User: The target is an HD domain-containing protein from unclassified Candidatus Micrarchaeota, possibly just one domain of it, and the binder is a 68-residue minibinder.

Target: MLVEMKTRLRSLRRKVRALFDEADLRVGREKWYFDVHVLPCTSIGLKLAKEYGVDEQVVEAACLLHDVGLIGSGTENHEKRSAIRAAELLKEAGINDEKFVSSVQDAIASTALEQKPHNIESKVVRTADAMAHMTTLHYYWKAHLKKDFKDFESWFKKKIEKDYAKICFKKQKKELQPAYAYLKKLF

Starting design: MEELFDLLLEFIKEFHKARSSKNSKINKKKLEKIFDYVIREVLDFLENGKDEDDIEKLIRKMIKKLKR

Computed backbone of the complex, before any changes:
């Protein structure tokens, strides 16, 4: 392995962007899921990784890959599908270290509310995902996927509770409290 | 004065009404384009900090278009 991990993660980022952009175009939408959610999640994750002193490369890969299981499928168990798909995409990018791949998969799995994060880097990824949902247009964009407004409203109310509960650190939970309070008042 | 996101929710409600209606003058393909347009404009507003009155007027215009 003579190629630096930084170069491989850059290649991974380009591939993941292409996968999401192509998925958006396939259903007649603008290219934006990667820019609206995946990038903000990754940016927040890297900032938190630095703050909490955890492996930035694991966090970056996990944030980039955490939603790939949504492509071509619904939301049910997408965290598991994403973790499986992540190993394949890491291998294609030349990232084969078993511990690295396992750490990325564990972090991706922890973005499911019911999954208990096992370490601080998994807590970072889970928190970054939730914060990206709450601070972008992610929820509102998802409205086009709901059958009607009643389904959207029901999902929205449940989703903000799930995302706020996913925030693993007191500092970030306090930081997000105004956004959480505002989102609850919308309905 | 309405909060921007309250107005966006009103737009989303009208979007769903229009999509479920067989009597709508707007076909589903065009309806999805209107949705994408509004979401993109709100995103641009949030990123660039343009006049809030302008984005609210745009959203109200699109709500009216969805109603007829």
């Amino acid at each position: 392995m003579l190629v630096e991990m930084k170069t491989r993660l850059r290649s991974l980022r380009r591939k993941v962007r292409a996968l999401f952009d192509e998925a958006d175009l396939r259903v007649g939408r603008e290219k934006w899921y990667f820019d609206v959610h995946v990038l903000p999640c990754t940016s927040i994750g890297l900032k938190l990784a630095k703050e909490y002193g955890v492996d930035e490369q694991v966090v970056e890969a996990a944030c980039l890959l955490h939603d790939v299981g949504l492509i071509g499928s619904g939301t049910e168990n997408h965290e598991k599908r994403s973790a499986i798909r992540a190993a394949e995409l890491l291998k294609e990018a030349g990232i084969n270290d078993e511990k690295f791949v396992s750490s990325v998969q564990d972090a991706i799995a922890s973005t499911a509310l019911e999954q208990k994060p096992h370490n601080i880097e998994s807590k970072v990824v889970r928190t970054a995902d939730a914060m990206a949902h709450m601070t972008t247009l992610h929820y509102y964009w998802k409205a086009h996927l709901k059958k009607d407004f009643k389904d959207f409203e029901s999902w929205f109310k449940k989703k903000i509770e799930k995302d706020y509960a996913k925030i693993c650190f007191k500092k970030q939970k306090k930081e997000l409290q105004p956004a959480y309070a505002y989102l609850k008042k919308l309905f | 004065m309405e909060e921007l996101f309250d107005l966006l929710l009103e737009f989303i409600k009208e979007f769903h009404k229009a999509r479920s209606s067989k009597n709508s003058k707007i076909n589903k393909k065009k309806l999805e384009k209107i949705f994408d347009y509004v979401i993109r404009e709100v995103l641009d507003f949030l990123e660039n900090g343009k006049d809030e009155d302008d984005i609210e007027k745009l959203i109200r215009k699109m709500i009216k278009k969805l109603k007829r």

How does the binder sit?

Advisor: It lays two helices against the target. The first runs along a largely nonpolar surface that includes target Y140, F149, F152 and L186, and reaches the loop around K146. The second covers target L137 and W141 and forms salt bridges with R29 and E30. Every structure and outcome here comes from computer prediction, with nothing measured in a lab.

User: Binder E32, on the second helix, forms a salt bridge with target R29. Is the binder predicted to bind better with E32Q?

Advisor: No, about the same, so E32 stays. Glutamine still rests against R29 and also touches target H144, while binder R19 gains a hydrogen bond to the target's K147 backbone. The salt bridge appears dispensable, or the new contacts offset its loss.

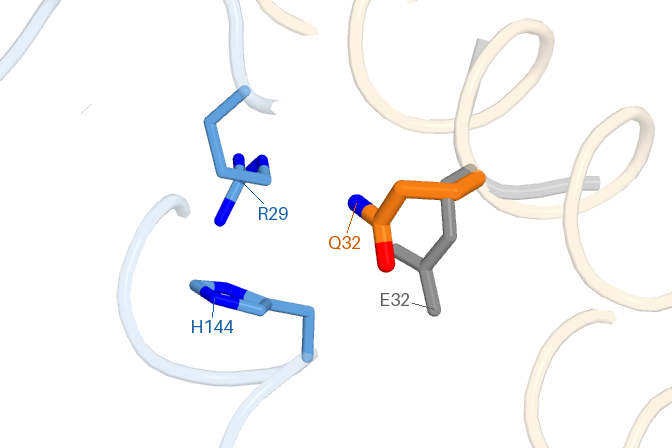
E32Q is shown with target R29 and H144, with the old side chain gray, the new one orange and target residues blue. The close-ups each come from a single predicted structure, whose polar contacts are dashed; the description keeps to bonds found in a majority of the models.

User: Binder I39, also on the second helix, lies against target Y140 and W141. If I drop I39V from the panel, would I miss a better predicted binder?

Advisor: No, it is predicted to bind about the same, and I39 stays. Valine keeps W141 and trades Y140 for target L137. One nonpolar contact probably substitutes for another.

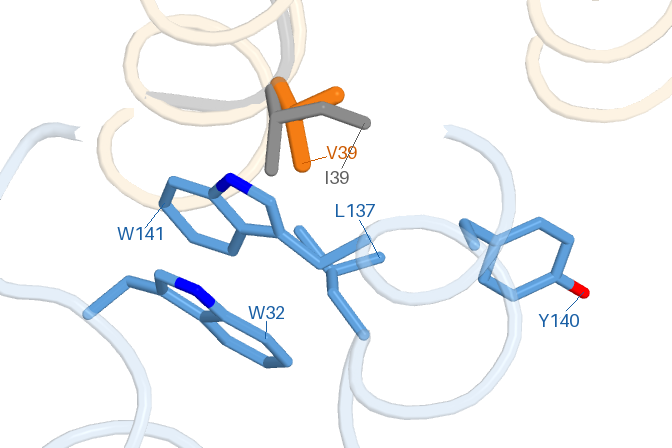
I39V is shown with target L137, Y140 and W141.

User: On the first helix, binder F15 rests on target H144. Is F15D a gain-of-affinity substitution in the model?

Advisor: No, it sharply reduces predicted affinity. Aspartate only grazes H144, and binder R19 moves against that histidine and loses its hydrogen bond to the target's K146 backbone. A short, charged side chain probably cannot replace the broad face of an aromatic ring.

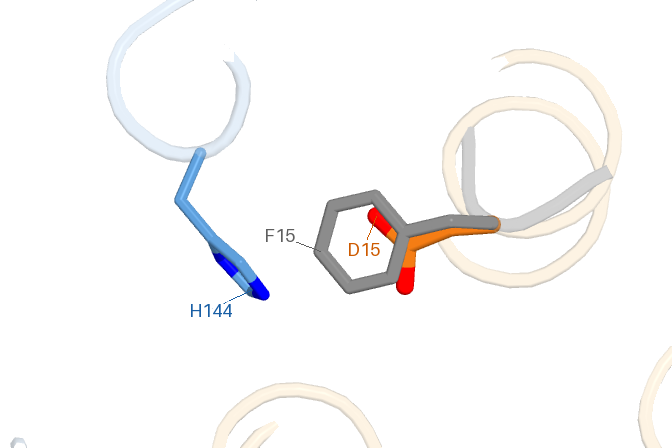
F15D is shown with target H144.

User: Binder V42, on the second helix, touches target L137. Is predicted binding impaired by V42E?

Advisor: Yes, severely. Glutamate still reaches L137, and binder R19 gains a bond to the target's K147 backbone, so lost contacts don't account for it. The likely cost is stripping water from a charged group to place it beside a leucine.

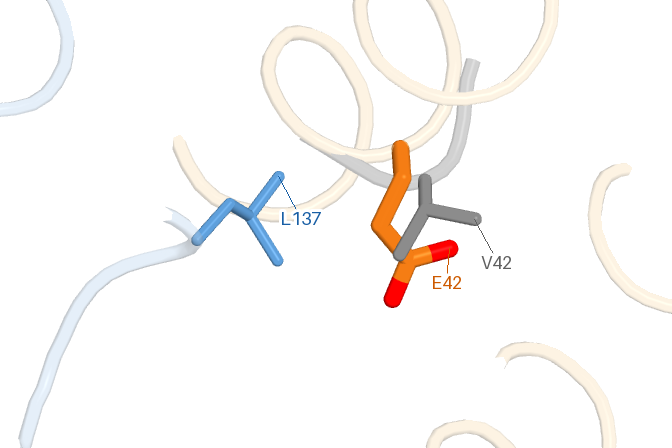
V42E is shown with target L137.

User: Binder H16, on the first helix, hydrogen-bonds to the backbone of target A143 and K146 and nestles among A143, D148, F149 and F152. Does H16M strengthen binding in the prediction?

Advisor: No, predicted binding gets weaker. Methionine keeps the packing but loses the hydrogen bonds. Binder F15 also leaves target H144, although R19 gains the bond to the target's K147 backbone. The cost may come from these shifts together, so it can't be pinned on the hydrogen bonds alone.

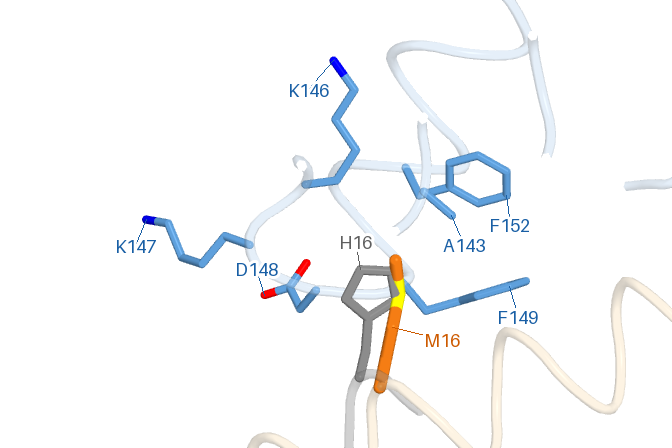
H16M is shown with target A143, K146, D148, F149 and F152.

User: Back at binder V42, which meets target L137, how does V42A affect recognition of the target?

Advisor: Predicted recognition suffers. Alanine hardly reaches L137, and binder L8 loses contact with target Y140. Taken with V42E, this suggests the position needs both nonpolar character and enough bulk to fill the space.

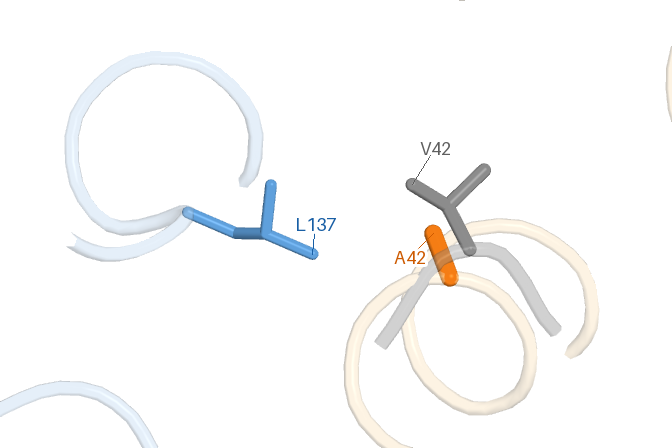
V42A is shown with target L137.

User: Binder L9, on the first helix, sits among target Y140, F152, L186 and F187. Does the model have the binder binding better with L9Q?

Advisor: No, predicted binding is worse. Glutamine hydrogen-bonds to the L186 backbone and still touches F187, but lets go of Y140 and F152. The polar bond apparently doesn't repay the lost aromatic packing. The starting design remains the best design so far.

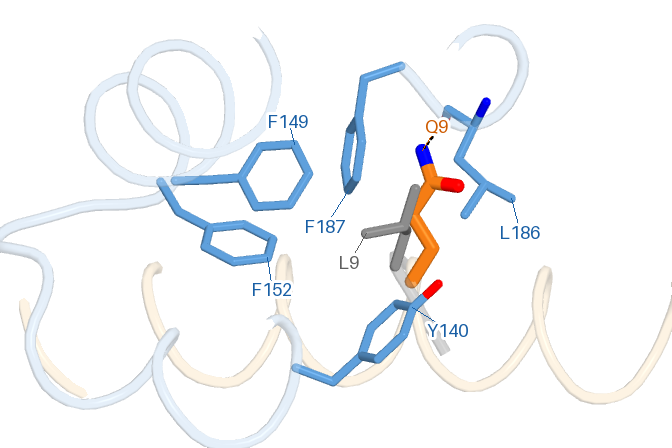
L9Q is shown with target Y140, F152, L186 and F187.

User: L9I replaces the same leucine in that nonpolar pocket. I'm tempted to drop it. Would that mean missing a better predicted binder?

Advisor: Yes, keep it, because it is predicted to bind better. Isoleucine holds target Y140, F152 and F187 and adds F149, though L186 drops out of contact in this model. It is as nonpolar as leucine but branches closer to the backbone, which may suit this aromatic cluster. The L9I variant becomes the best design so far.

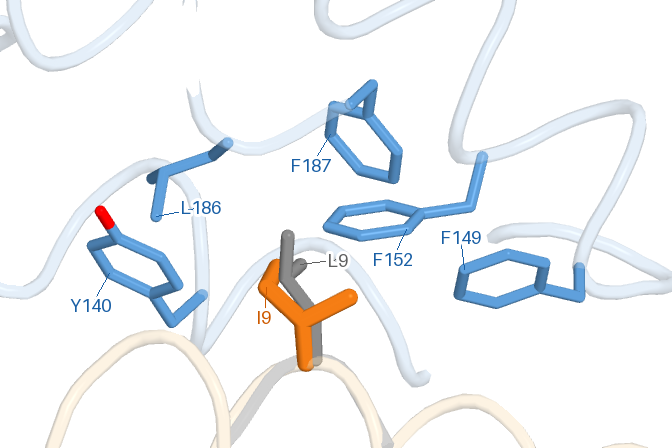
L9I is shown with target Y140, F149, F152, L186 and F187.

User: Binder E2 touches target Y182 and bonds to it through its own backbone, H16 holds the target backbone at A143 and K146, and F35 lies on target W141, A143 and H144. Do E2W, H16D and F35L together give a predicted gain in affinity?

Advisor: No, predicted affinity falls steeply, and none is kept. The model finds no reliable placement for the binder, so there are no new contacts to read. Aspartate near target D148 could be repelled, and leucine covers less than phenylalanine, but no single substitution can be blamed.

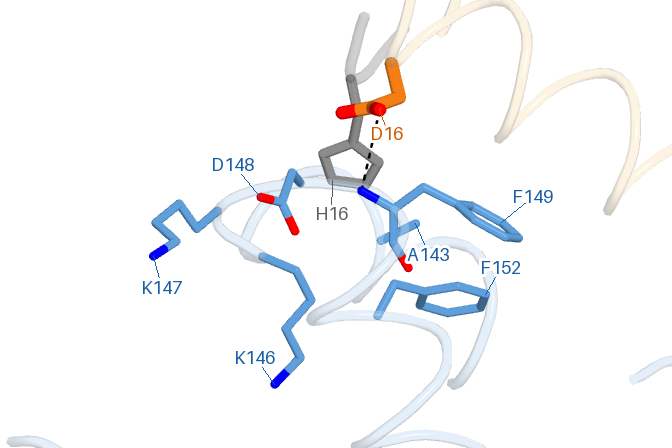
H16D is shown with target A143, K146, D148 and F149.

User: Binder K13, on the first helix, leans on target F149. Is modelled binding impaired by K13R?

Advisor: No, it's preserved in the prediction, with no clear gain, so K13 stays for now. Arginine leans on F149 too. Both side chains have a long hydrocarbon stem, which probably serves equally well against the ring.

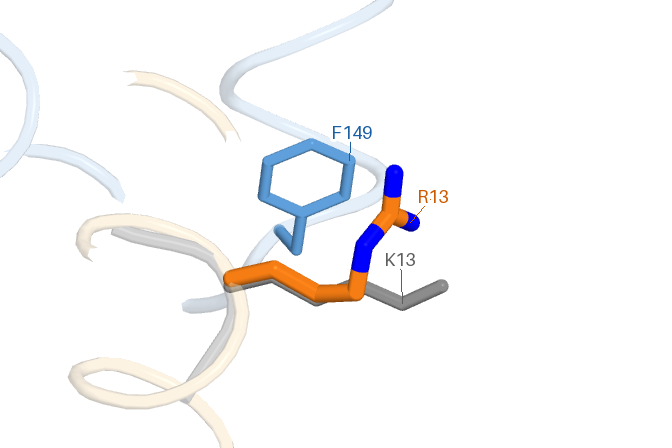
K13R is shown with target F149.

User: Binder K13 meets target F149, F15 meets H144, and I39 meets Y140 and W141. Does combining K13R, F15Y and I39M strengthen predicted binding?

Advisor: Yes, predicted binding strengthens, and all three carry forward alongside L9I in the best design so far. Each new residue keeps its predecessor's partners. Elsewhere, binder H16 gains contact with target F152, R19 bonds to the K147 backbone and L43 reaches W141, while binder F5 leaves target L137.

Tyrosine preserves the ring at H144, and flexible methionine may let the helices settle more snugly. K13R alone made little difference, which points toward the other two or the combination, but neither is isolated.

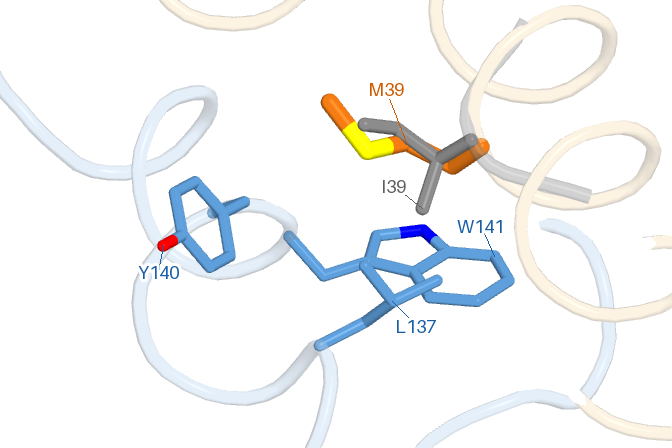
I39M is shown with target L137, Y140 and W141.

User: Binder R13 now rests on target F149, H16 bonds to the target's A143 and K146 backbone, and E32 pairs with target R29. What do R13K, H16R and E32S together do to recognition?

Advisor: Predicted recognition suffers, so they are left out. Lysine keeps F149, and serine hydrogen-bonds to R29 in place of the salt bridge. Arginine at 16 keeps the backbone bonds and adds target K147, but no longer packs against A143 or F152.

Binder Y15 also loses target H144, while binder R19 loses its bonds to the H144 and K146 backbone and lies near the like-charged target R29. The long arginine may be displacing its neighbours, though the other substitutions could contribute.

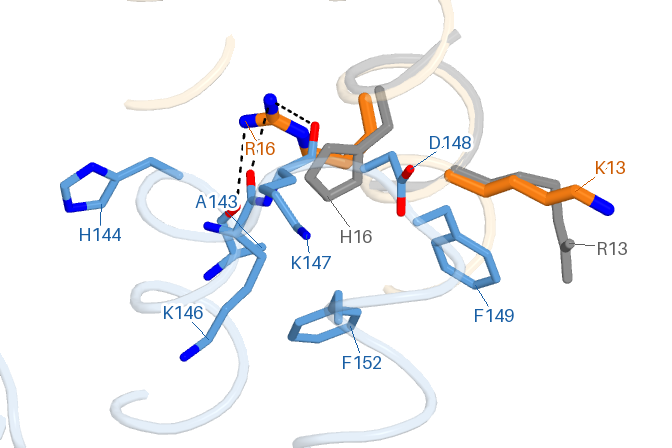
H16R and R13K are shown with target A143, H144, K146, K147, F149 and F152.

User: Binder E2, at the start of the first helix, touches target Y182 and makes a backbone hydrogen bond to it. Is the binder expected to bind better with E2Y?

Advisor: No, predicted binding is about the same, and E2 stays. Tyrosine lies against Y182 without the hydrogen bond. An extra ring seems to add little at this edge of the interface.

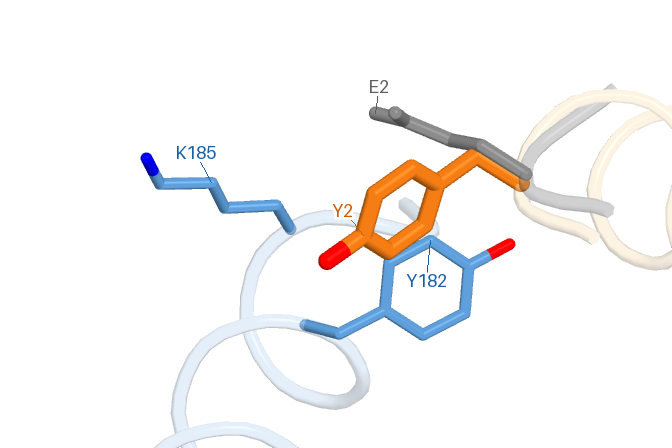
E2Y is shown with target Y182 and K185.

User: Binder I12 sits among target Y140, A143, F149 and F152, R13 touches F149, and F35 covers W141, A143 and H144. If I drop the variant with I12S, R13L and F35S, do I miss a better predicted binder?

Advisor: No, drop it, as predicted binding declines sharply. Leucine keeps F149, but serine at 12 only brushes the target, and serine at 35 exchanges its packing for a hydrogen bond to H144. Binder I9 loses target F149 and L186, and H16 loses its bond to K146.

New contacts from binder F5 and L8 to target L137, and from D6 to Y182, don't make up for it. Removing two large nonpolar side chains probably hollows out the interface, though their separate effects are unknown.

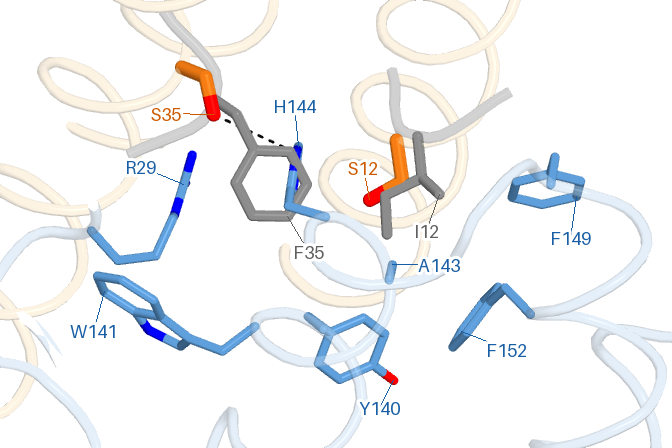
I12S and F35S are shown with target Y140, W141, A143, H144, F149 and F152.

User: Binder D6 only skims target Y182 and L186, R13 rests on F149, and H16 has its packing and its bonds to the A143 and K146 backbone. Do D6I, R13Y and H16L together raise computed affinity?

Advisor: No, predicted affinity is essentially unchanged, and they are not adopted. Isoleucine remains just as peripheral, and tyrosine keeps F149. Leucine touches target D148 and F149 but gives up the backbone bonds and the packing on A143 and F152.

The contacts don't explain why this is tolerated when H16M was not. The accompanying substitutions may compensate, but histidine's bonds are evidently not essential in every setting.

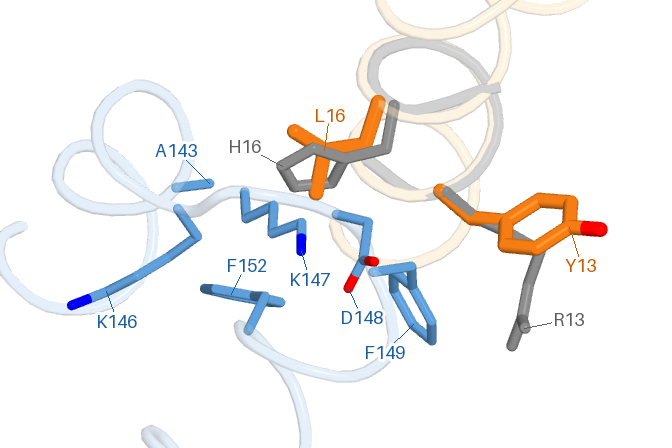
H16L and R13Y are shown with target A143, K146, D148, F149 and F152.

User: Which design comes out best overall?

Advisor: The one carrying L9I, K13R, F15Y and I39M. It is predicted to bind far better than the starting design, and its interface is modelled with confidence.

Final design: MEELFDLLIEFIREYHKARSSKNSKINKKKLEKIFDYVMREVLDFLENGKDEDDIEKLIRKMIKKLKR

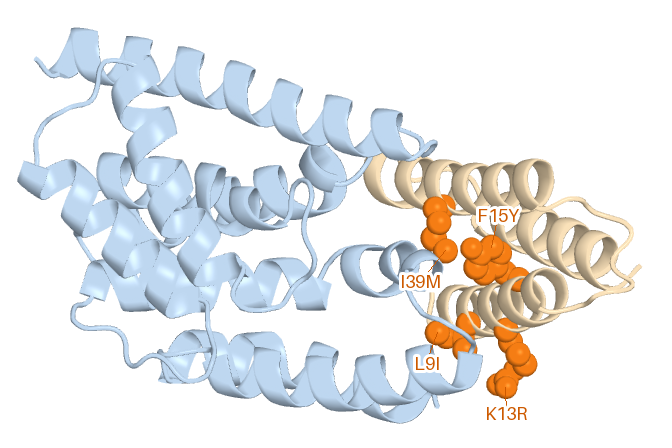
The final complex is shown with the target pale blue, the binder pale orange and the side chains that differ from the start as orange spheres.

User: So what does this target want from a binder?

Advisor: The predictions favor a well-filled nonpolar interface. On the first helix, that means isoleucine at binder position 9 against target Y140, F149, F152 and F187, with I12 beside it, and an aromatic ring at 15 against target H144. Histidine is the best-supported choice at 16, where it and binder R19 bond to the target backbone around K146, although leucine is tolerated in one combination.

On the second helix, they favor valine at 42 against target L137 and a nonpolar residue at 39 against W141, with methionine in the best design. Binder F35 looks worth keeping, though the evidence for it and for I12 comes only from combined substitutions. Binder positions 2, 13 and 32 appear more forgiving.

The changes to avoid, in these predictions, are a negative charge at 15 or 42, shrinking V42, and exchanging nonpolar packing for a hydrogen bond, as with glutamine at 9.